# Substitutions in a minibinder against a YdhG-like protein

The target is a bacterial YdhG-like domain-containing protein.

Target sequence: MSKLKITTNPEFEAKLETYPDFVRDKLKDLRELVIETAEEIPEITDLEETLKWGEPSFLTKTGSTLRMDWKKKNPNQYQMYFKCTSRLVETFKLVFGDLFEYEKNRAIIFQLDQEIPVIELKKCIKATLMYHKVKNDLTLGI

Starting binder sequence: GFENMTKEQVMRAAARLVKYYSKLSQMLEKAKQGGSPEERRQVERALRAVERRLAAADRRLQQ

Modelled complex:
Amino acid sequence: MSKLKITTNPEFEAKLETYPDFVRDKLKDLRELVIETAEEIPEITDLEETLKWGEPSFLTKTGSTLRMDWKKKNPNQYQMYFKCTSRLVETFKLVFGDLFEYEKNRAIIFQLDQEIPVIELKKCIKATLMYHKVKNDLTLGI
Amino acid sequence: GFENMTKEQVMRAAARLVKYYSKLSQMLEKAKQGGSPEERRQVERALRAVERRLAAADRRLQQ
């Protein structure tokens, strides 16, 4: 049985409901994937779901802030965001190459019609949620 | 410091610091395997310095 406690700011739920129907379920699937990943990590006992800069965000005590969003300007894609001051996206590029599409050192981009490589994405999520524990490892434990 | 830079300028500087951080991590692994204690201490000092700078960049980007 999972020991994870999830604390969800009501504004997080409200924000998810503001997305257009065609992408809302995609973002909810990313949310489920983050929760699933956190449940699999024994060291993580608390996950906070809140907003940062108006974007759905996930926080752990051991990790770097993980965010996700959809932008009206680019309607056929959605994104997961990572701190550009971390080694996260740089390391994802090293390990996974063009398996993912990236934006600079800050994001993984998903196309609406893309099948997400779930196993590999969960490794990215795990490294993010545990970042302060793995940040000096060459590949962040990936 | 970062206080006089645009957020775009800070992001570009952070990208260069992140590359250096990754290089220092490789050097630390090498120093642990066969380097002198002095070499290891020098690399560890540099790692702490770059971590402090990246923390400052992060704080600026959160403003």

All structures and outcomes here are computed predictions, and none has been checked by experiment.

1. The first trial makes K19R in the starting design, which serves as the template until a variant outperforms it. The binder's Lys19, on helix 1, just grazes the target's Glu90. The substitution is predicted to be harmless but brings no gain, so the template keeps lysine. Arginine retains the positive charge and makes the same marginal contact, which probably explains why so little changes.

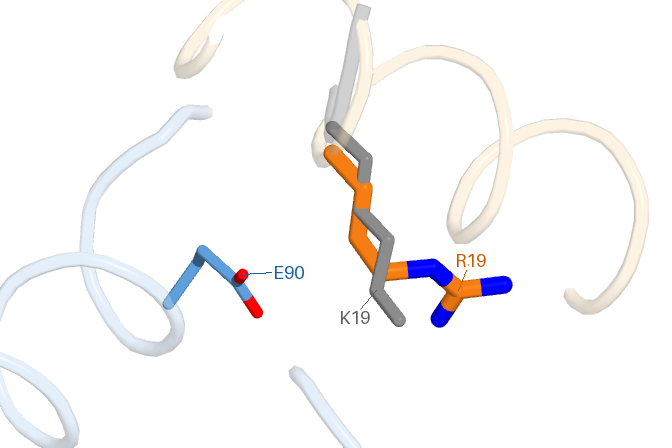
K19R beside the target's Glu90, with the old side chain in gray, the new one in orange and the target in blue. The close-ups each come from a single predicted structure, whose polar contacts are dashed; a bond that most other predictions lack is treated as absent in the text.

2. V18I and Q26R change helix 1 in two places. Val18 nestles against the target's Thr85, Ser86, Arg87 and Glu90, where a loop runs into a helix, and Gln26 rests on the target's Leu138. The pair scores far below the template and is dropped. No reliable complex is predicted, so there are no new contacts to read. Isoleucine may be too large for this spot, or arginine may suit the leucine surface poorly.

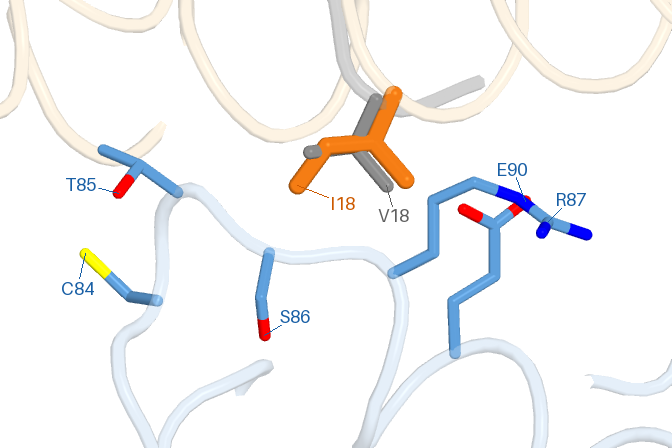
V18I with the target's Cys84, Thr85, Ser86, Arg87 and Glu90.

3. S25Y replaces a small helix 1 residue that only brushes the target's Arg87 and Asn136. It is predicted to boost binding greatly, and the variant becomes the template. Tyr25 lies against both residues and forms hydrogen bonds to Asn136 and to the backbone of the target's Lys135. The ring seems to fill a gap that serine cannot span. That apparently outweighs the loss of hydrogen bonds from the binder's Tyr21 to Asn136 and from its Ser22 to Arg87.

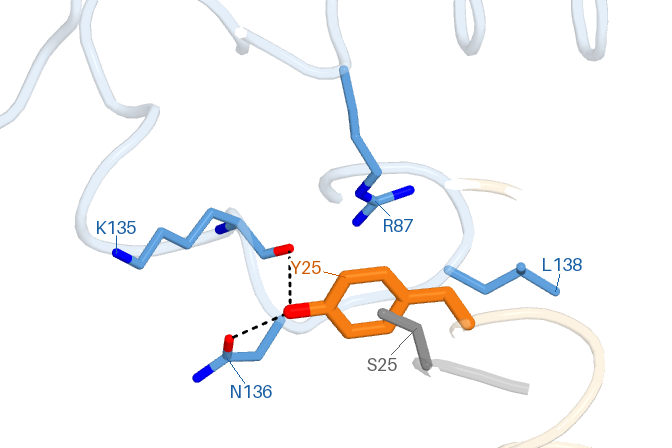
S25Y among the target's Arg87, Lys135, Asn136 and Leu138.

4. A15Q and V18T fall on neighboring turns of helix 1. Ala15 hardly reaches the target's Asn105, while Val18 in this template sits against the target's Thr85, Ser86 and Glu90. The pair is predicted to improve binding, and both substitutions are carried forward. Gln15 extends over the target's Lys104 and Asn105, and Thr18 stays against Thr85 while hydrogen bonding to Asn105. The binder's Ala14 also settles onto the target's Cys84, although its Lys19 loses a salt bridge with Glu90 and its Asp58 packs less closely with the target's Lys83. Polar side chains plausibly suit the loop around Asn105, but the gain cannot be assigned to either substitution alone.

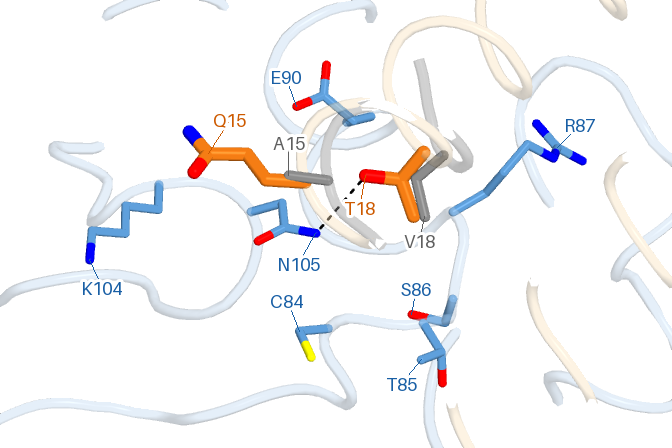
V18T and A15Q with the target's Cys84 to Arg87, Glu90, Lys104 and Asn105.

5. A14V enlarges the helix 1 alanine that now lies against the target's Cys84. The variant underperforms in silico by a wide margin, and alanine stays. Val14 touches both Cys84 and Thr85, but the binder's Met11 moves from the target's Arg106 to Cys84, and its Gln15 comes away from the target's Asn105. The branched side chain may wedge this end of the helix out of position, and valine is also a poorer helix former than alanine.

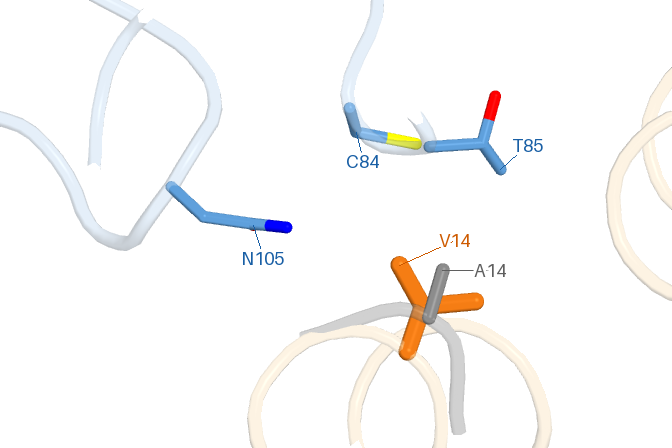
A14V near the target's Cys84, Thr85 and Asn105.

6. T18V comes with Q26R. Thr18 contacts the target's Thr85 and hydrogen bonds to its Asn105, and Gln26 leans on its Leu138. The pair is predicted to diminish binding and is not kept. Val18 meets the target's Thr85 and Ser86 but cannot form the hydrogen bond, Arg26 only skims Leu138, and the binder's Ala14 leaves the target's Cys84. Contacts regained by the binder's Tyr25 and Asp58 do not make up the difference. Valine and threonine have nearly the same shape, so the missing hydroxyl is a reasonable suspect, though Arg26 may contribute.

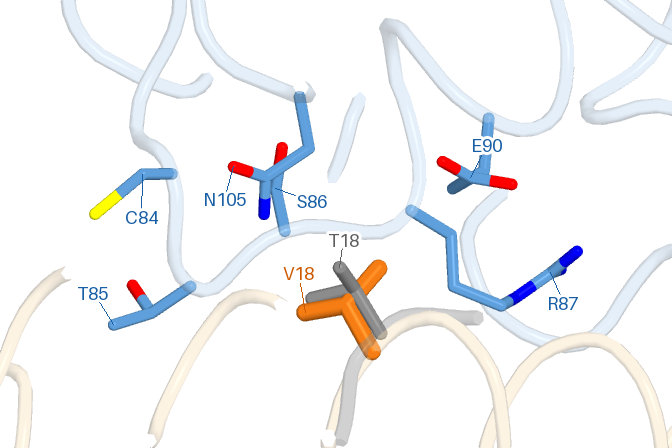
T18V with the target's Cys84 to Arg87, Glu90 and Asn105.

7. T18N and Y25Q put amides at two helix 1 positions. Thr18 bridges the target's Thr85 and Asn105, and Tyr25 covers its Arg87 and Asn136. The result falls far below the template, which is retained. The model cannot place this binder with any certainty. Both amides can form hydrogen bonds, so the trouble may be shape: glutamine lacks the broad ring, and asparagine holds its polar atoms differently from threonine.

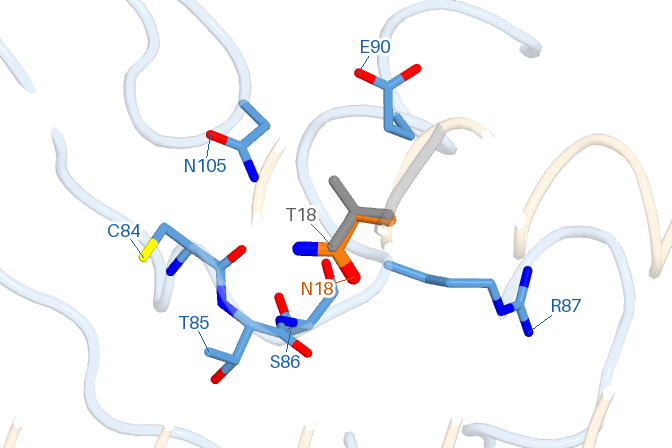
T18N, superimposed on the template's pose, with the target's Cys84 to Arg87, Glu90 and Asn105.

8. K19R is now made in the current template, where Lys19 again has only a glancing contact with the target's Glu90. The variant scores about level with the template and is not adopted. This time Arg19 does lie against Glu90, and the binder's Tyr25 recovers its hydrogen bond to the backbone of the target's Lys135. These extra contacts evidently add little to the predicted binding.

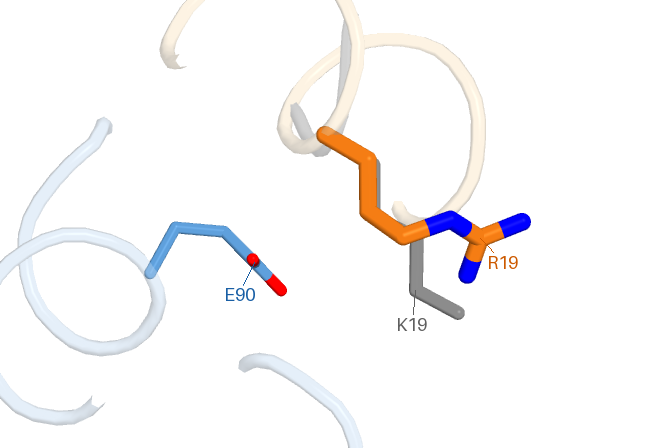
K19R next to the target's Glu90.

9. L54R changes helix 2, where Leu54 presses against the target's Thr85. It is predicted to impair binding severely, so leucine remains. No dependable arrangement of the two chains emerges. Leucine probably gives Thr85 a snug nonpolar cover, whereas arginine brings a long, positively charged side chain toward a stretch of the target that already carries Lys83 and Arg87.

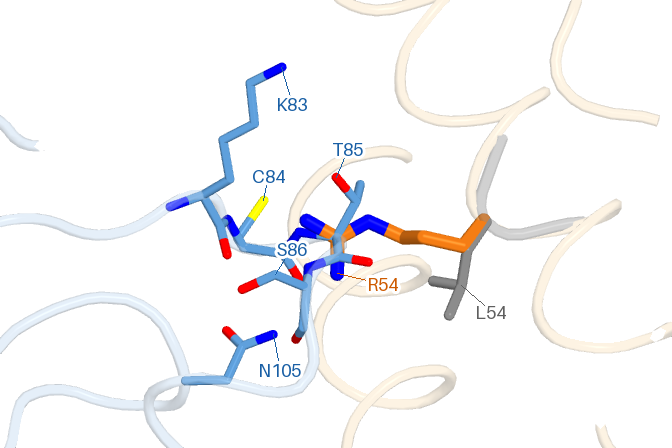
L54R, overlaid on the template's pose, with the target's Lys83 to Ser86 and Asn105.

10. Y25F and Q26I make adjacent binder residues less polar. Tyr25 lies against the target's Arg87 and Asn136, with a hydrogen bond to the latter, and Gln26 contacts the target's Leu138. Together they are predicted to be harmless, without benefit, and the template is unchanged. Phe25 loses the hydrogen bond but keeps both packing partners and adds Leu138, which Ile26 only grazes. This suggests that the ring matters more than its hydroxyl, although the two substitutions could be offsetting each other.

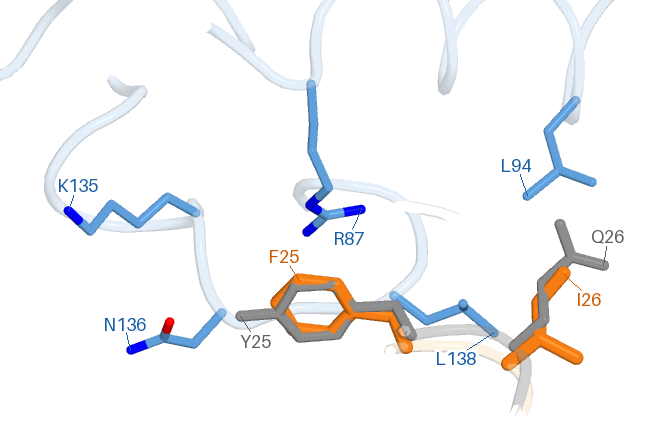
Y25F and Q26I with the target's Arg87, Leu94, Lys135, Asn136 and Leu138.

11. T18D and E51T alter one residue on each helix. Thr18 engages the target's Thr85 and Asn105, whereas Glu51 is at the fringe of the target's Asn136. The variant scores far below the template and is discarded. Its position on the target is too uncertain to interpret. Partly burying a carboxylate at position 18 would be costly, which is a plausible cause, but an effect of E51T cannot be excluded.

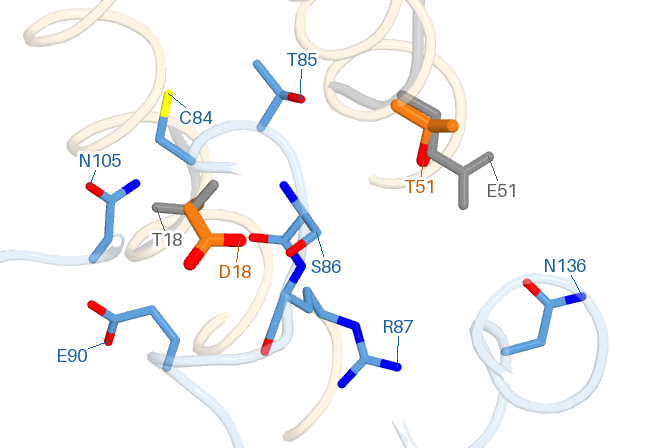
T18D and E51T, placed on the template's pose, with the target's Cys84 to Arg87, Glu90, Asn105 and Asn136.

12. Y25F is paired with A57P. Tyr25 rests on the target's Arg87 and Asn136, and Ala57, on helix 2, lightly touches the target's Thr85. The combination is predicted to be very harmful and is set aside. There is no trustworthy model of the complex. Since Phe25 is tolerated in trial 10, proline is the likelier cause: it lacks a backbone amide hydrogen and could distort the helix between the binder's Leu54 and Asp58.

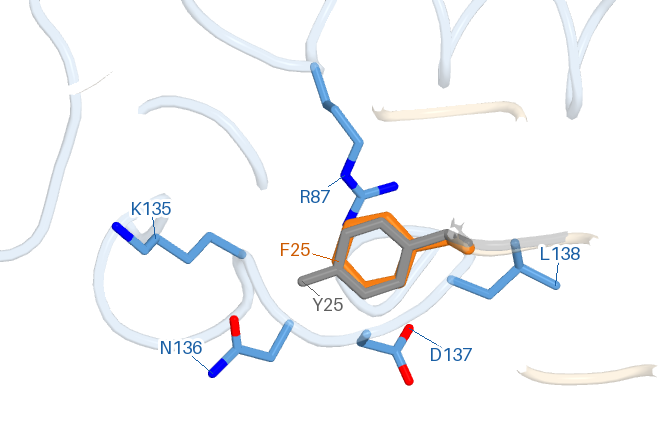
Y25F, superimposed on the template's pose, with the target's Arg87 and Lys135 to Leu138.

13. M11R and Q15A lie in the early turns of helix 1. Met11 contacts the target's Arg106, and Gln15 stretches across its Lys104 and Asn105. The pair is predicted to diminish binding sharply, and neither substitution is kept. No convincing binding mode is found. Arg11 would face a positively charged loop, and Ala15 is probably too short to keep the glutamine's contacts, so either or both may be responsible.

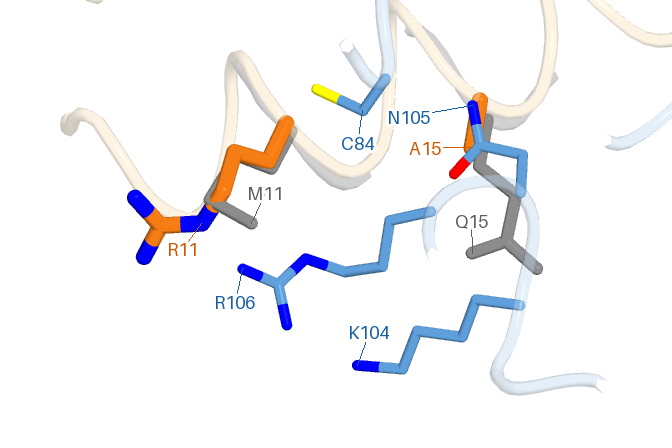
Q15A and M11R, overlaid on the template's pose, with the target's Cys84, Lys104, Asn105 and Arg106.

14. L54I and L61F reshape two hydrophobic residues of helix 2. Leu54 sits on the target's Thr85, and Leu61 makes faint contact with its Trp53, Cys84 and Thr85. The variant underperforms heavily in silico, and both leucines stay. Without a reliable placement the cause is uncertain. Isoleucine branches closer to the backbone and phenylalanine is bulkier, so it appears that hydrophobicity alone is not enough on this face.

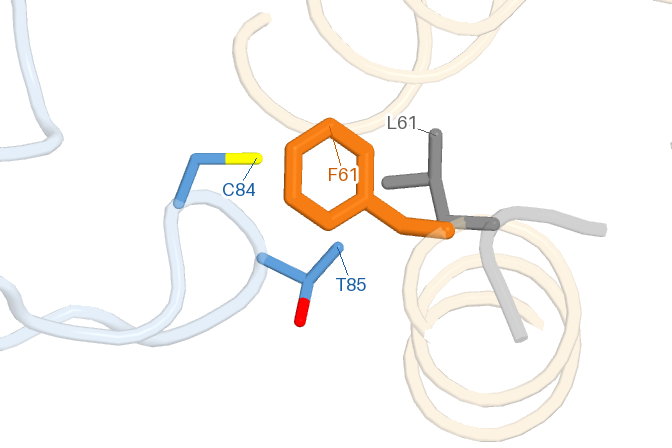
L61F beside the target's Cys84 and Thr85.

15. D58L and L61Y sit toward the end of helix 2. Asp58 forms a salt bridge with the target's Lys83 and both touches and hydrogen bonds to its Thr85, while Leu61 skirts its Trp53, Cys84 and Thr85. The pair is predicted to impair binding greatly and is rejected. The prediction does not settle on a clear complex. Leucine can make neither of the aspartate's polar interactions, which could account for the loss, although Tyr61 may also crowd the loop.

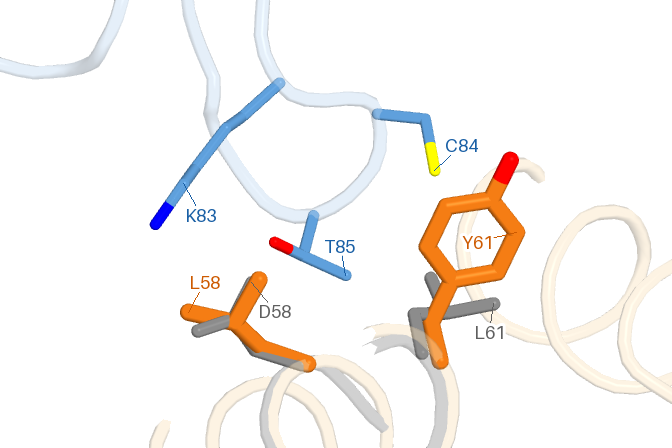
D58L and L61Y, placed on the template's pose, with the target's Lys83, Cys84 and Thr85.

16. L54V, made alone, shortens the binder side chain that covers the target's Thr85. It scores far below the template, so Leu54 is retained. Again the binder cannot be docked with confidence. Valine adds no charge, so charge cannot be the whole explanation at this position. The arginine, isoleucine and valine variants are all consistent with a need for leucine's particular length and shape, though isoleucine is only tested alongside L61F.

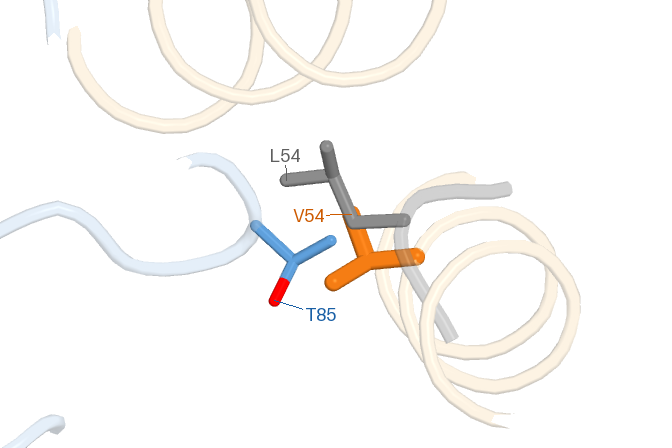
L54V next to the target's Thr85.

17. Y21K and Y25S replace two aromatic residues on successive turns of helix 1. Both tyrosines lie against the target's Arg87, and Tyr25 also contacts and hydrogen bonds to the target's Asn136. The change is predicted to be highly harmful, and the template stands. No credible interface is left to inspect. Ser25 reverses the large gain of trial 3, and Lys21 would put a like charge beside Arg87, but their shares of the loss cannot be separated.

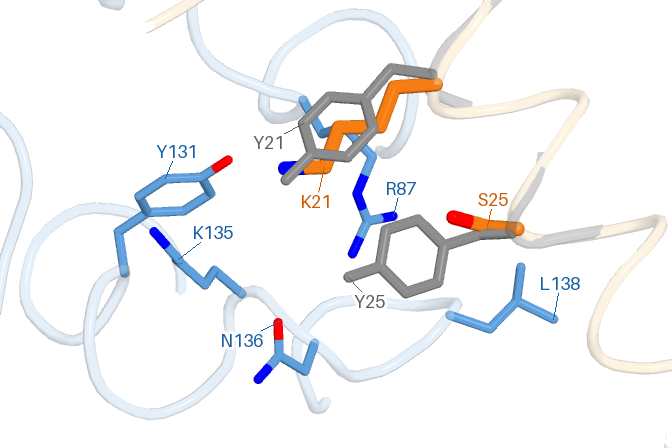
Y25S and Y21K, superimposed on the template's pose, with the target's Arg87, Tyr131, Lys135, Asn136 and Leu138.

The best design overall is the template from trial 4, which carries A15Q, V18T and S25Y. It scores far above the starting design, and its interface is predicted with confidence.

Final binder sequence: GFENMTKEQVMRAAQRLTKYYSKLYQMLEKAKQGGSPEERRQVERALRAVERRLAAADRRLQQ

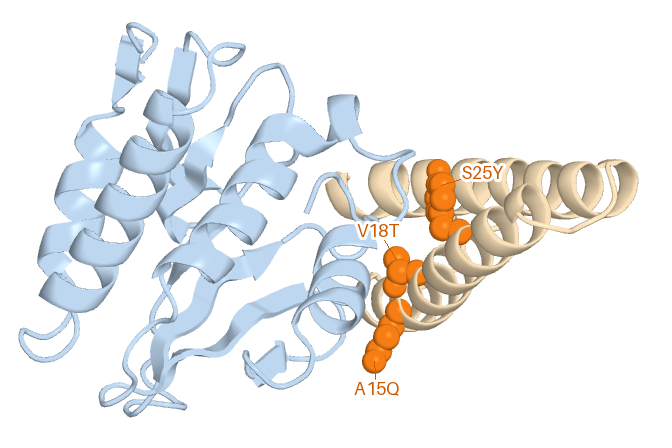
The whole final complex, with the target in pale blue, the binder in pale orange and the side chains that differ from the start as orange spheres.

Against this target, the predictions most clearly favor an aromatic ring at binder position 25, lying on the target's Arg87 and Asn136. Tyrosine gives the large gain, and phenylalanine appears able to stand in. Around it, the binder's Tyr21 also contacts Arg87, and its Gln26 and Glu29 meet the target's Leu138. Earlier on helix 1, the predictions favor neutral polar side chains facing the target's Lys104 and Asn105, supplied by Gln15 and Thr18 as a pair. They also prefer alanine to valine at position 14, against the target's Cys84, and the best design keeps Met11 against the target's Arg106. On helix 2, they favor leucine at position 54 over the target's Thr85, and probably aspartate at 58 to engage Lys83 and Thr85. Position 19 accepts lysine or arginine.

The substitutions most clearly disfavored are valine at 14 and valine or arginine at 54. Paired trials argue, less directly, against larger or charged residues at 18, arginine at 11 or 26, loss of the rings at 21 and 25, proline at 57, leucine at 58 and aromatic residues at 61.